Editing an antibody Fv against a bacterial phosphate-binding protein

Target, a bacterial phosphate ABC transporter substrate-binding protein: MLKYSIWLIVLLSGTAWAEKLTSTEPANLILVANINDTIAPDELDVQAIIRGDQGNWSNGDPILLVLPGREAEIYEQVSRGAFGESGMMMQKRWLKLVFSGRGNPPRYADSEKEMIDFVLNTPGSAAVIRAQHHQDLTQLLVKAI

Starting Fv, numbered sequentially along each chain: VH: QVQLVQSGAELKKPGSSVKVSCKASGYDITDHAMNWVKQAPGQGLEWIGRISGDSGRTHYNQDFKDKATLTVDKSTNTAYMELSSLRSEDTAVYYCARIYNHRASDWGQGTLVTVSS VL: DIQMTQSPSTLSASVGDRVTITCKASENVLFKLSWYQQKPGKAPKLLIYGTSNLQTGVPSRFSGSGSGTDFTLTISSLQPDDFATYYCGQTLSTKPTFGQGTKVEVK

Computed backbone of the complex, before any changes:
């Protein structure tokens, strides 16, 4: 919700000071998805996607979700800001879903950059990341959280 | 090369309806969404709605939900917009515009609809 | 609804001038801001998408910049072909909304 510029600062400058600013503060979050432009932003339910309540896009294709792992700088920001619980509870819910056969395993990434790179290169994928002005994201569907 | 060719100008009486066509060439209409946009004389651009070519799913501007109906015909690669219960305020040029990679990259030439008694 | 406000409404310029048009959004549109050119009797033409990306075939004298709610279209050296009306539009939401337009006319 609040902080989006840190991703661009990290990618452009490689500076650690942008990463230090974000670990404890609420962030402006967006969902990014590498999906067909026949799907409109209003069709997306970000919480249902990140919590595993929705496993397929409206066209039937599986959602290939990327979540931040414990090493990612946005781990708690995404879990609390989009999933709605701590990172540990997010991981526990996904473990239960996958173990019971009710959800496709999400990919866990160690950095926001890794999450973005995966979404850019993988049709059908989605991630929740910090909102930042960045030219590379124009090819993705974007929804503010 | 992508082209959107719209049907010709229409002169209509109040209370009637009109159906504007937008024939696509250079791509399969089922692969993308189509926007429809109104431009009243001397005015700016106003979005009417969009239709997803694969499913026929529609999203309408609230101001047009009782005015416009969007459809697609996959077999002729053509999108349609029907305007009902025409009034003088509906006099405008109407555009179709293809959404490609989440942007309106290609526009039809426009269709003038004139509503007068 | 996201309101888009352009300024100026009309701009008089000469060939060779640097032209700047601004667009303000009522809320953050992230980077999903486009610019269109329209000449009388013609359809709008996409110039710039995603704030600063030139659409294929658009001359490099056109550029876009901005962030958050404040955006700018710049024509570095106005050419005779550039006298037209320009619109900004946000494409973040399912309902795109447009500025009221800026007419660039001969001084």
């Amino acid at each position: 919700m609040l902080k989006y510029s840190i991703w661009l600062i990290v990618l452009l400058s490689g500076t650690a000071w942008a990463e230090k600013l974000t670990s404890t503060e609420p962030a402006n979050l967006i969902l990014v998805a590498n999906i067909n432009d026949t799907i409109a932003p209003d069709e997306l339910d970000v919480q249902a996607i990140i919590r595993g309540d929705q496993g397929n896009w409206s066209n039937g294709d599986p959602i290939l979700l990327v979540l931040p792992g414990r090493e990612a700088e946005i781990y708690e920001q995404v879990s609390r800001g989009a999933f709605g619980e701590s990172g540990m509870m997010m991981q526990k819910r996904w473990l239960k879903l996958v173990f019971s056969g009710r959800g496709n395993p999400p990919r866990y990434a160690d950095s926001e950059k890794e999450m973005i790179d995966f979404v850019l290169n993988t049709p059908g994928s989605a991630a929740v990341i910090r909102a930042q002005h960045h030219q590379d994201l124009t090819q993705l569907l974007v929804k503010a959280i | 090369q992508v082209q959107l060719v719209q049907s010709g100008a229409e002169l209509k009486k109040p209370g009637s309806s009109v159906k504007v066509s937008c024939k696509a060439s250079g791509y399969d209409i089922t692969d993308h969404a189509m926007n429809w946009v109104k431009q009243a004389p001397g005015q700016g651009l106003e979005w009417i709605g969009r239709i997803s070519g694969d499913s026929g799913r529609t999203h309408y501007n609230q101001d047009f939900k009782d005015k416009a109906t969007l459809t697609v015909d996959k077999s002729t690669n053509t999108a349609y917009m029907e305007l009902s219960s025409l009034r003088s305020e509906d006099t405008a040029v109407y555009y179709c515009a293809r959404i490609y990679n989440h942007r309106a990259s290609d526009w039809g030439q426009g269709t003038l609809v004139t509503v007068s008694s | 609804d996201i309101q888009m406000t352009q300024s100026p409404s009309t701009l008089s310029a000469s060939v060779g001038d640097r032209v700047t048009i601004t667009c303000k959004a009522s809320e953050n549109v992230l980077f999903k801001l486009s610019w269109y050119q329209q000449k009388p009797g013609k359809a709008p033409k996409l110039l710039i998408y995603g704030t600063s990306n030139l659409q294929t075939g658009v001359p490099s004298r056109f550029s876009g910049s901005g962030s958050g709610t404040d955006f700018t279209l710049t024509i570095s050296s106005l050419q005779p072909d550039d006298f037209a009306t320009y619109y900004c539009g946000q494409t973040l939401s399912t309902k795109p909304t447009f500025g009221q337009g800026t007419k660039v006319e001969v001084k």

All structures and outcomes here are computed predictions, untested by experiment.

1. How would binding shift with VL G50→Y + T51→D? In CDR-L2, G50 grazes target T38's distant partner in sequence, T138, and T51 has no steady contact. Result: It would likely weaken greatly. No reliable pose emerges. The bulky ring or the added charge may be hard to accommodate.

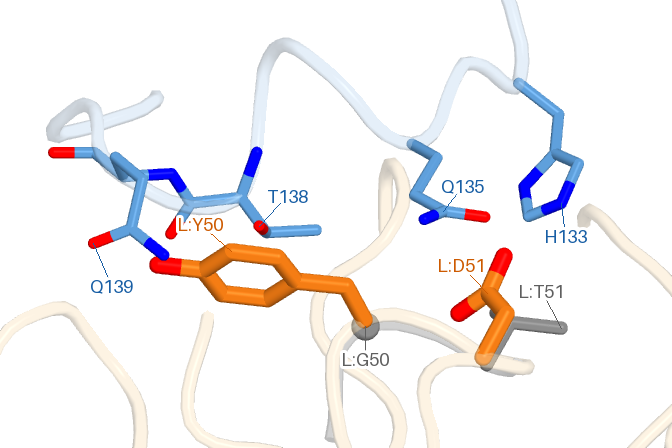
VL G50→Y + T51→D overlaid on the earlier pose near target H133, Q135 and T138, with old side chains gray, new ones orange and target residues blue. Here and below, any dashes link polar atoms that lie close in one sampled model; the text goes by what most predictions agree on, which may be fewer bonds.

2. Does VH H32→Y + VL S93→T disrupt association? H32 in CDR-H1 packs against and hydrogen-bonds to target D37, while S93 brushes target P41. Result: Yes, severe disruption is predicted. The complex has no dependable pose, perhaps because the longer tyrosine cannot reproduce histidine's bond to the aspartate.

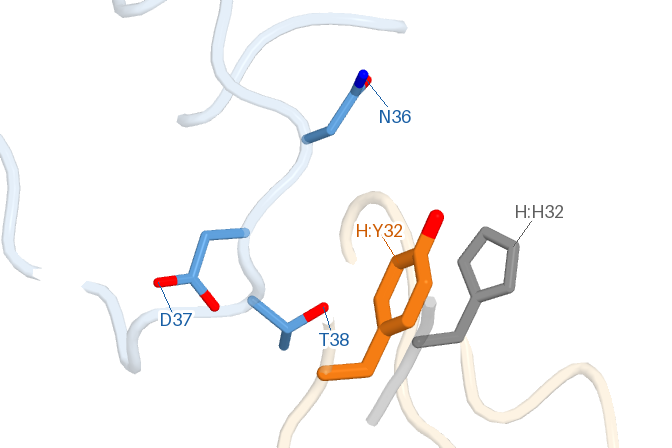
VH H32→Y beside target N36, D37 and T38.

3. Would VH S52→A + VL L30→I help or hurt? S52 in CDR-H2 rests on target T38 and bonds to its backbone, and L30 in CDR-L1 contacts target I30. Result: Help, the prediction says, and both edits are carried forward. A52 gives up the bond but keeps the packing, while VL I30 adds target V142 and A144. Better coverage of this hydrophobic patch may outweigh the lost hydrogen bonds, including those from VH R57 to target T38 and VH H59 to target E43.

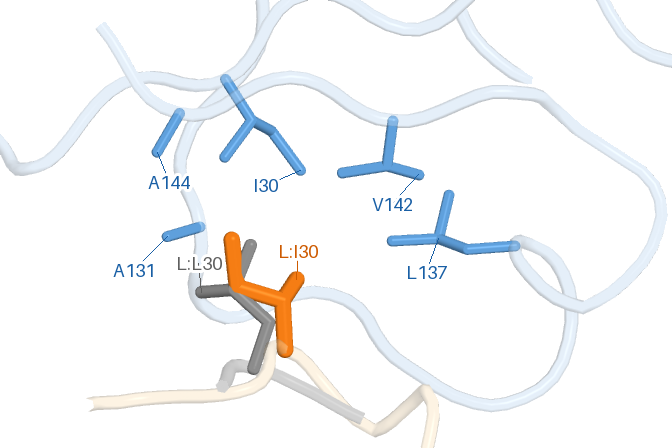
VL L30→I among target I30, V142 and A144.

4. Keep, cut or indifferent on VH A33→Y + VL S93→R? A33 bonds through its backbone to target D37, and S93 skims target P41. Result: Cut; predicted binding is much worse. No trustworthy pose forms. Both side chains grow considerably, so crowding is plausible.

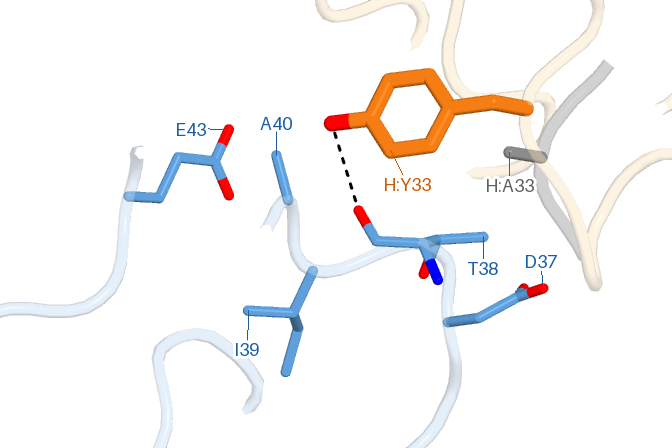
VH A33→Y near target D37, T38 and A40.

5. What would VH A52→S + R57→I do to binding? A52 lies against target T38, while R57, also in CDR-H2, forms a salt bridge with target E43 and a hydrogen bond with target S58. Result: It would probably fall sharply, with no reliable pose. The starting design tolerated serine, so suspicion falls on isoleucine, which can make neither of arginine's polar contacts.

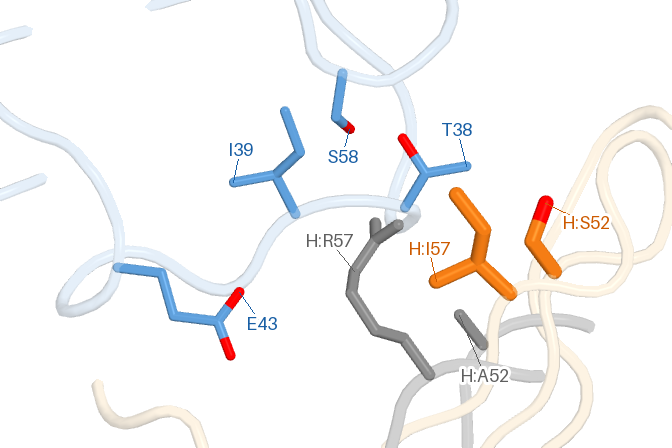
VH A52→S + R57→I near target T38, E43 and S58.

6. Does VH I99→L + VL G50→L disrupt association? I99 in CDR-H3 presses on target D37, and G50 just reaches target T138. Result: Yes, badly, in the prediction. L50 packs against T138, but L99 nearly loses D37. VH H102 also leaves D37, and VL K32 loses its bond to the T138 backbone. The new shapes may displace useful neighbours.

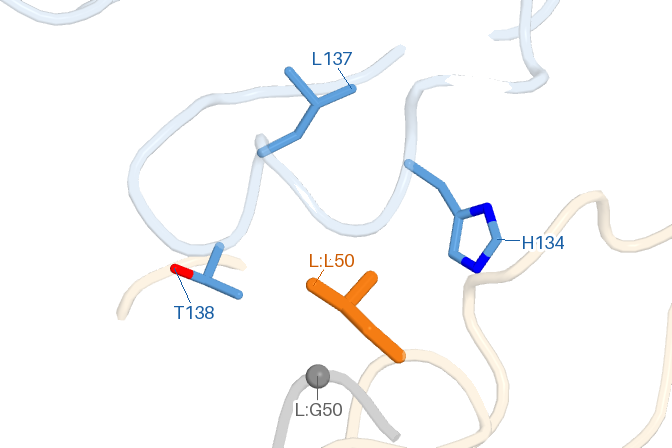
VL G50→L near target H134, L137 and T138.

7. Would VH H32→T + I99→R help or hurt? Both original residues sit against target D37, with H32 also hydrogen-bonding to it. Result: Hurt, by a large predicted margin, and the pose is uncertain. Arginine complements aspartate in charge, but it may not fit here, and threonine may be too short to replace histidine.

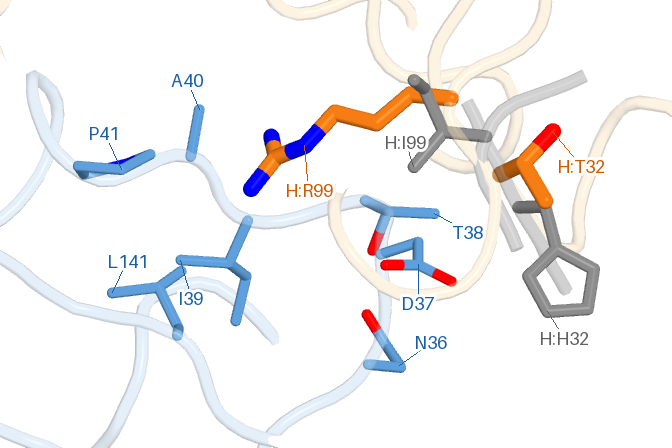
VH H32→T + I99→R around target N36, D37 and T38.

8. What is the call on VH D31→N + N101→K? D31 in CDR-H1 and N101 in CDR-H3 make backbone hydrogen bonds to target N36 and D37, respectively. Result: Keep; predicted binding improves, making this the best design so far. Both bonds survive. VL F31 gains target V142 and VL T51 gains target H133, although VL K32 loses its bonds to the target backbone. Removing an acid and adding a base may suit the acidic surroundings of D37.

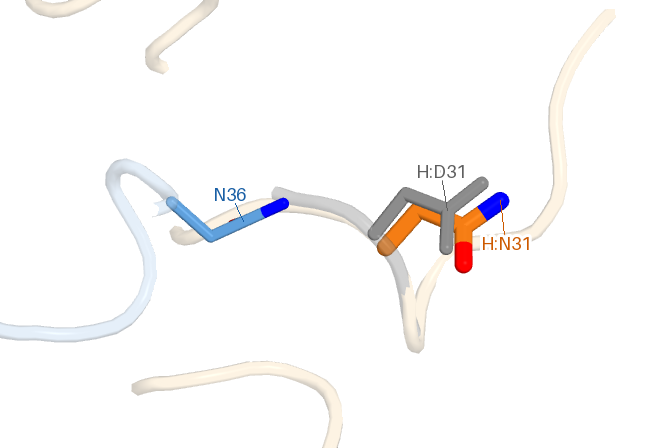
VH D31→N beside target N36.

9. How would binding respond to VH A52→G + VL T51→W? A52 contacts target T38, and T51 contacts target H133. Result: It would likely become far weaker. W51 still meets H133, while G52 hardly reaches T38. Losing alanine's methyl group may loosen the fit, though tryptophan's bulk could also be costly.

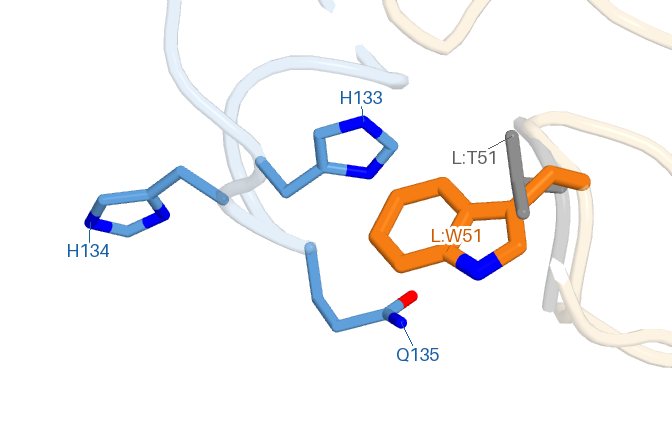
VL T51→W near target H133, H134 and Q135.

10. Does VH A52→E + R57→N disrupt association? A52 sits on target T38, and R57 pairs with target E43. Result: Yes, heavy disruption is expected. No credible pose remains. The edits remove a salt bridge and add negative charge near E43, which probably makes a poor electrostatic match.

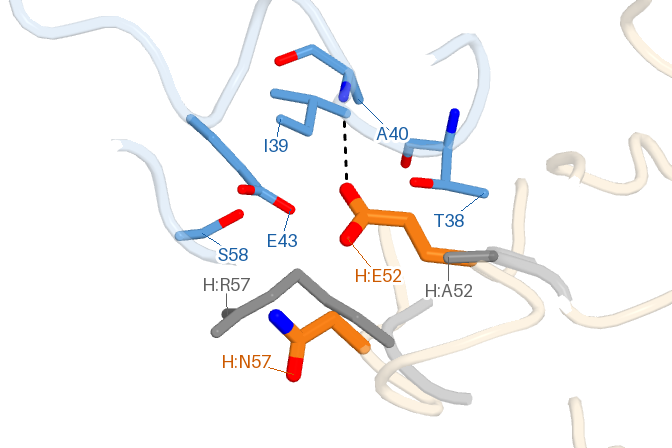
VH A52→E + R57→N near target T38, E43 and S58.

11. Would VH Y100→F + VL P96→A help or hurt? Y100 in CDR-H3 grazes target D37, and P96 in CDR-L3 has no lasting target contact. Result: Help, as modelled, and this becomes the best design so far. F100 still only grazes D37, and A96 makes no steady contact. The contacts do not explain the gain, which might come from how the loops settle.

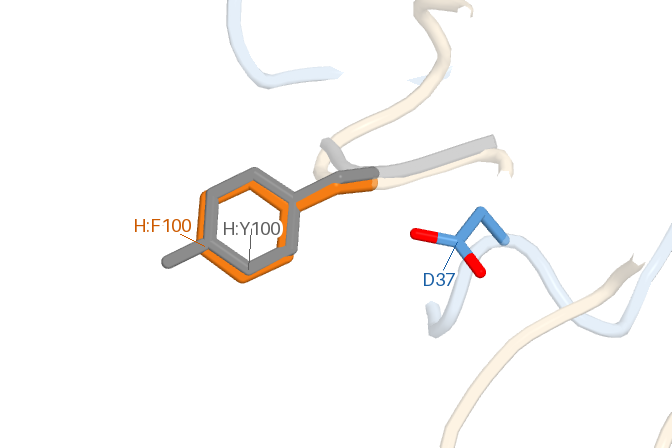
VH Y100→F beside target D37.

12. Keep, cut or indifferent on VH H32→T + A33→Y? Both hydrogen-bond to target D37, A33 through its backbone. Result: Cut; computed binding worsens greatly. Y33 packs against target D37 and T38 and bonds to the T38 backbone, but T32 barely reaches either. Both original bonds to D37 disappear, as do those from VH N31 to target N36 and VH R50 to the D37 backbone. The added packing seems a poor trade for this network.

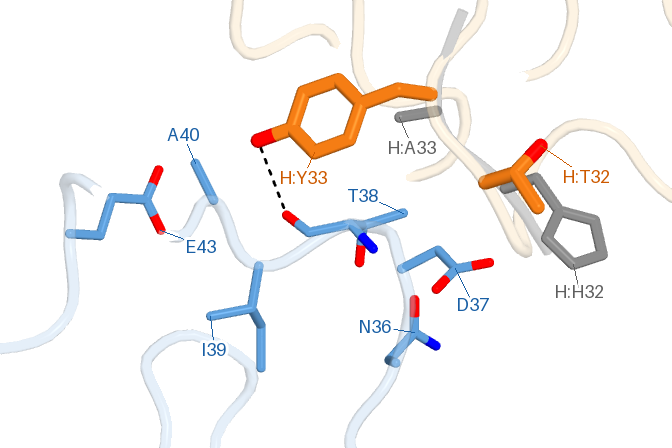
VH H32→T + A33→Y along target N36, D37 and T38.

13. How would binding shift with VH H102→P + VL F31→H? H102 in CDR-H3 bonds to the backbone of target I35 and L141 and packs against target D37, L140 and L141. F31 in CDR-L1 covers target Q132, H133, L137, T138 and V142. Result: It would likely weaken. The pose shifts, leaving P102 on target T138 and Q139 and VL H31 on target H134. Proline cannot donate hydrogen bonds and histidine is less hydrophobic than phenylalanine, so both may contribute.

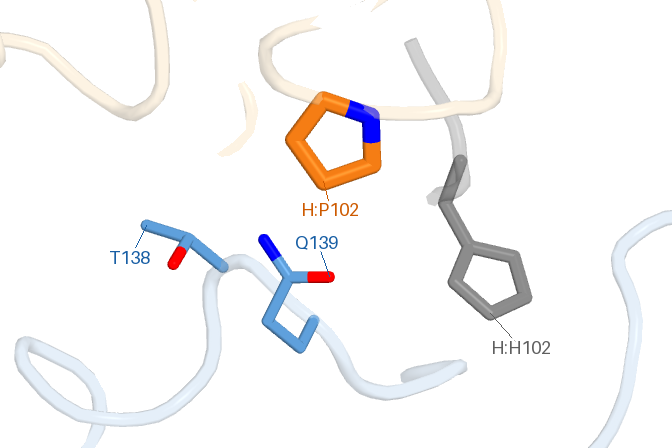
VH H102→P near target T138 and Q139, with the old binder overlaid on the new pose.

14. Does VH N31→D + R57→K disrupt association? N31 bonds through its backbone to target N36. R57 pairs with target E43 and bonds to target S58 and the T38 backbone. Result: No, predicted association is essentially unaffected, and the best design so far stands. D31 retains the backbone bond, and K57 keeps the salt bridge while dropping the T38 and S58 bonds. Positive charge seems to be what matters most at VH 57.

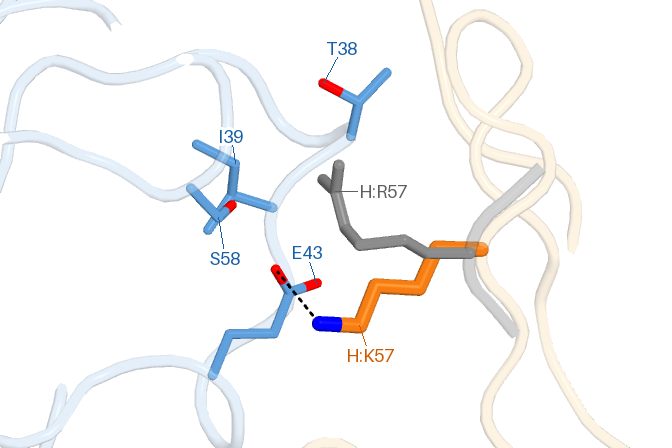
VH R57→K near target T38, E43 and S58.

15. Would VH A33→L + VL G50→R help or hurt? A33 and G50 make backbone hydrogen bonds to target D37 and H133, respectively. Result: Hurt, and greatly, according to the prediction. L33 keeps a backbone bond and packs along target D37 to A40, while VL R50 bonds to the backbone of target L137 and L140. However, VH N31 loses target N36, VH A52 loses target T38, and VH R50 loses its bond to D37. The larger residues probably force a less favourable pose.

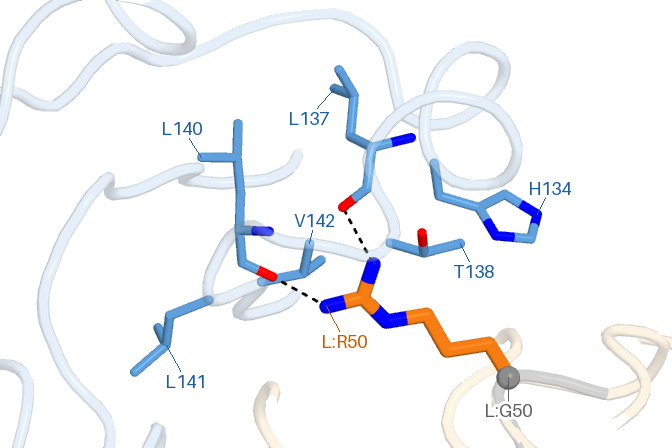
VL G50→R near target L137, T138 and L140, with the old binder overlaid on the new pose.

16. What is the call on VH N31→G + VL F31→W? N31 makes its backbone bond to target N36, and F31 spreads across target Q132, H133, L137, T138 and V142. Result: Indifferent; predicted binding is flat, so neither edit is carried forward. G31 keeps the bond, which needs no side chain. W31 trades Q132 for target H134, suggesting that either large aromatic can cover this patch.

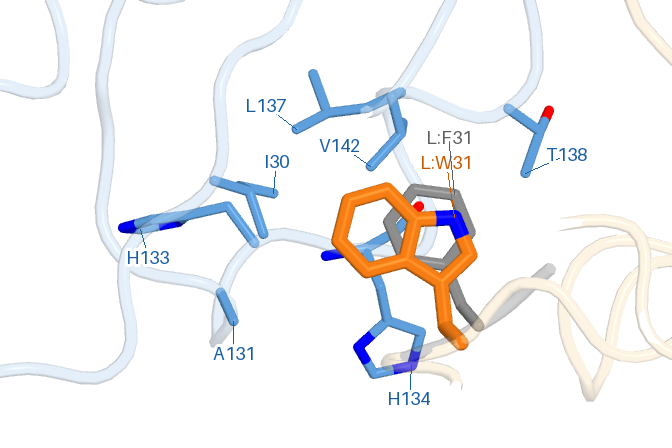
VL F31→W among target H133, H134, L137, T138 and V142.

The best design overall is design 11, predicted to bind far better than the start, with a confidently modelled interface. It carries VH D31→N + S52→A + Y100→F + N101→K and VL L30→I + P96→A. These arrived in pairs, so no single edit can take the credit.

Final sequence: VH: QVQLVQSGAELKKPGSSVKVSCKASGYDITNHAMNWVKQAPGQGLEWIGRIAGDSGRTHYNQDFKDKATLTVDKSTNTAYMELSSLRSEDTAVYYCARIFKHRASDWGQGTLVTVSS VL: DIQMTQSPSTLSASVGDRVTITCKASENVIFKLSWYQQKPGKAPKLLIYGTSNLQTGVPSRFSGSGSGTDFTLTISSLQPDDFATYYCGQTLSTKATFGQGTKVEVK

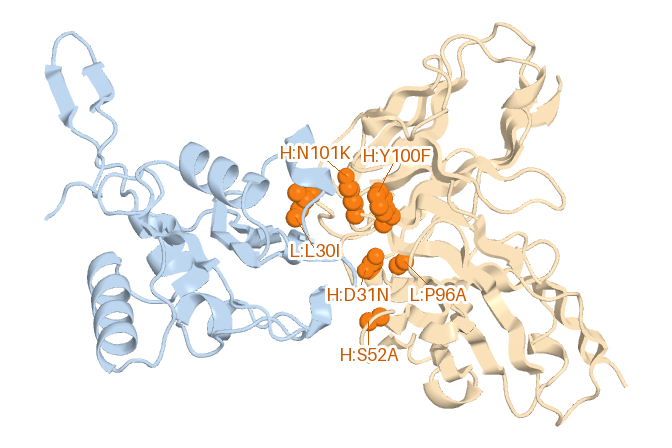
The final complex, with the target pale blue, the binder pale orange and side chains that differ from the start as orange spheres.

What does this target want from a binder? The predictions favor a close fit around the target loop from I35 to A40, especially D37. That means histidines at VH 32 and 102, isoleucine at VH 99, arginine at VH 50, alanine at VH 33 and 52, and backbone hydrogen bonds from VH 31 and 101. Target E43 suits arginine or lysine at VH 57, while VL T94 bonds to target D42. The surface around target I30, L137 and V142 suits hydrophobic residues at VL 30 and 92 and a large aromatic at VL 31.

The predictions argue against enlarging VH A33 or VL G50, replacing either of those histidines, or removing the charge at VH 57, although each was tried only alongside another edit. They favor modest changes that preserve the pose over bulky ones that add contacts at their neighbours' expense.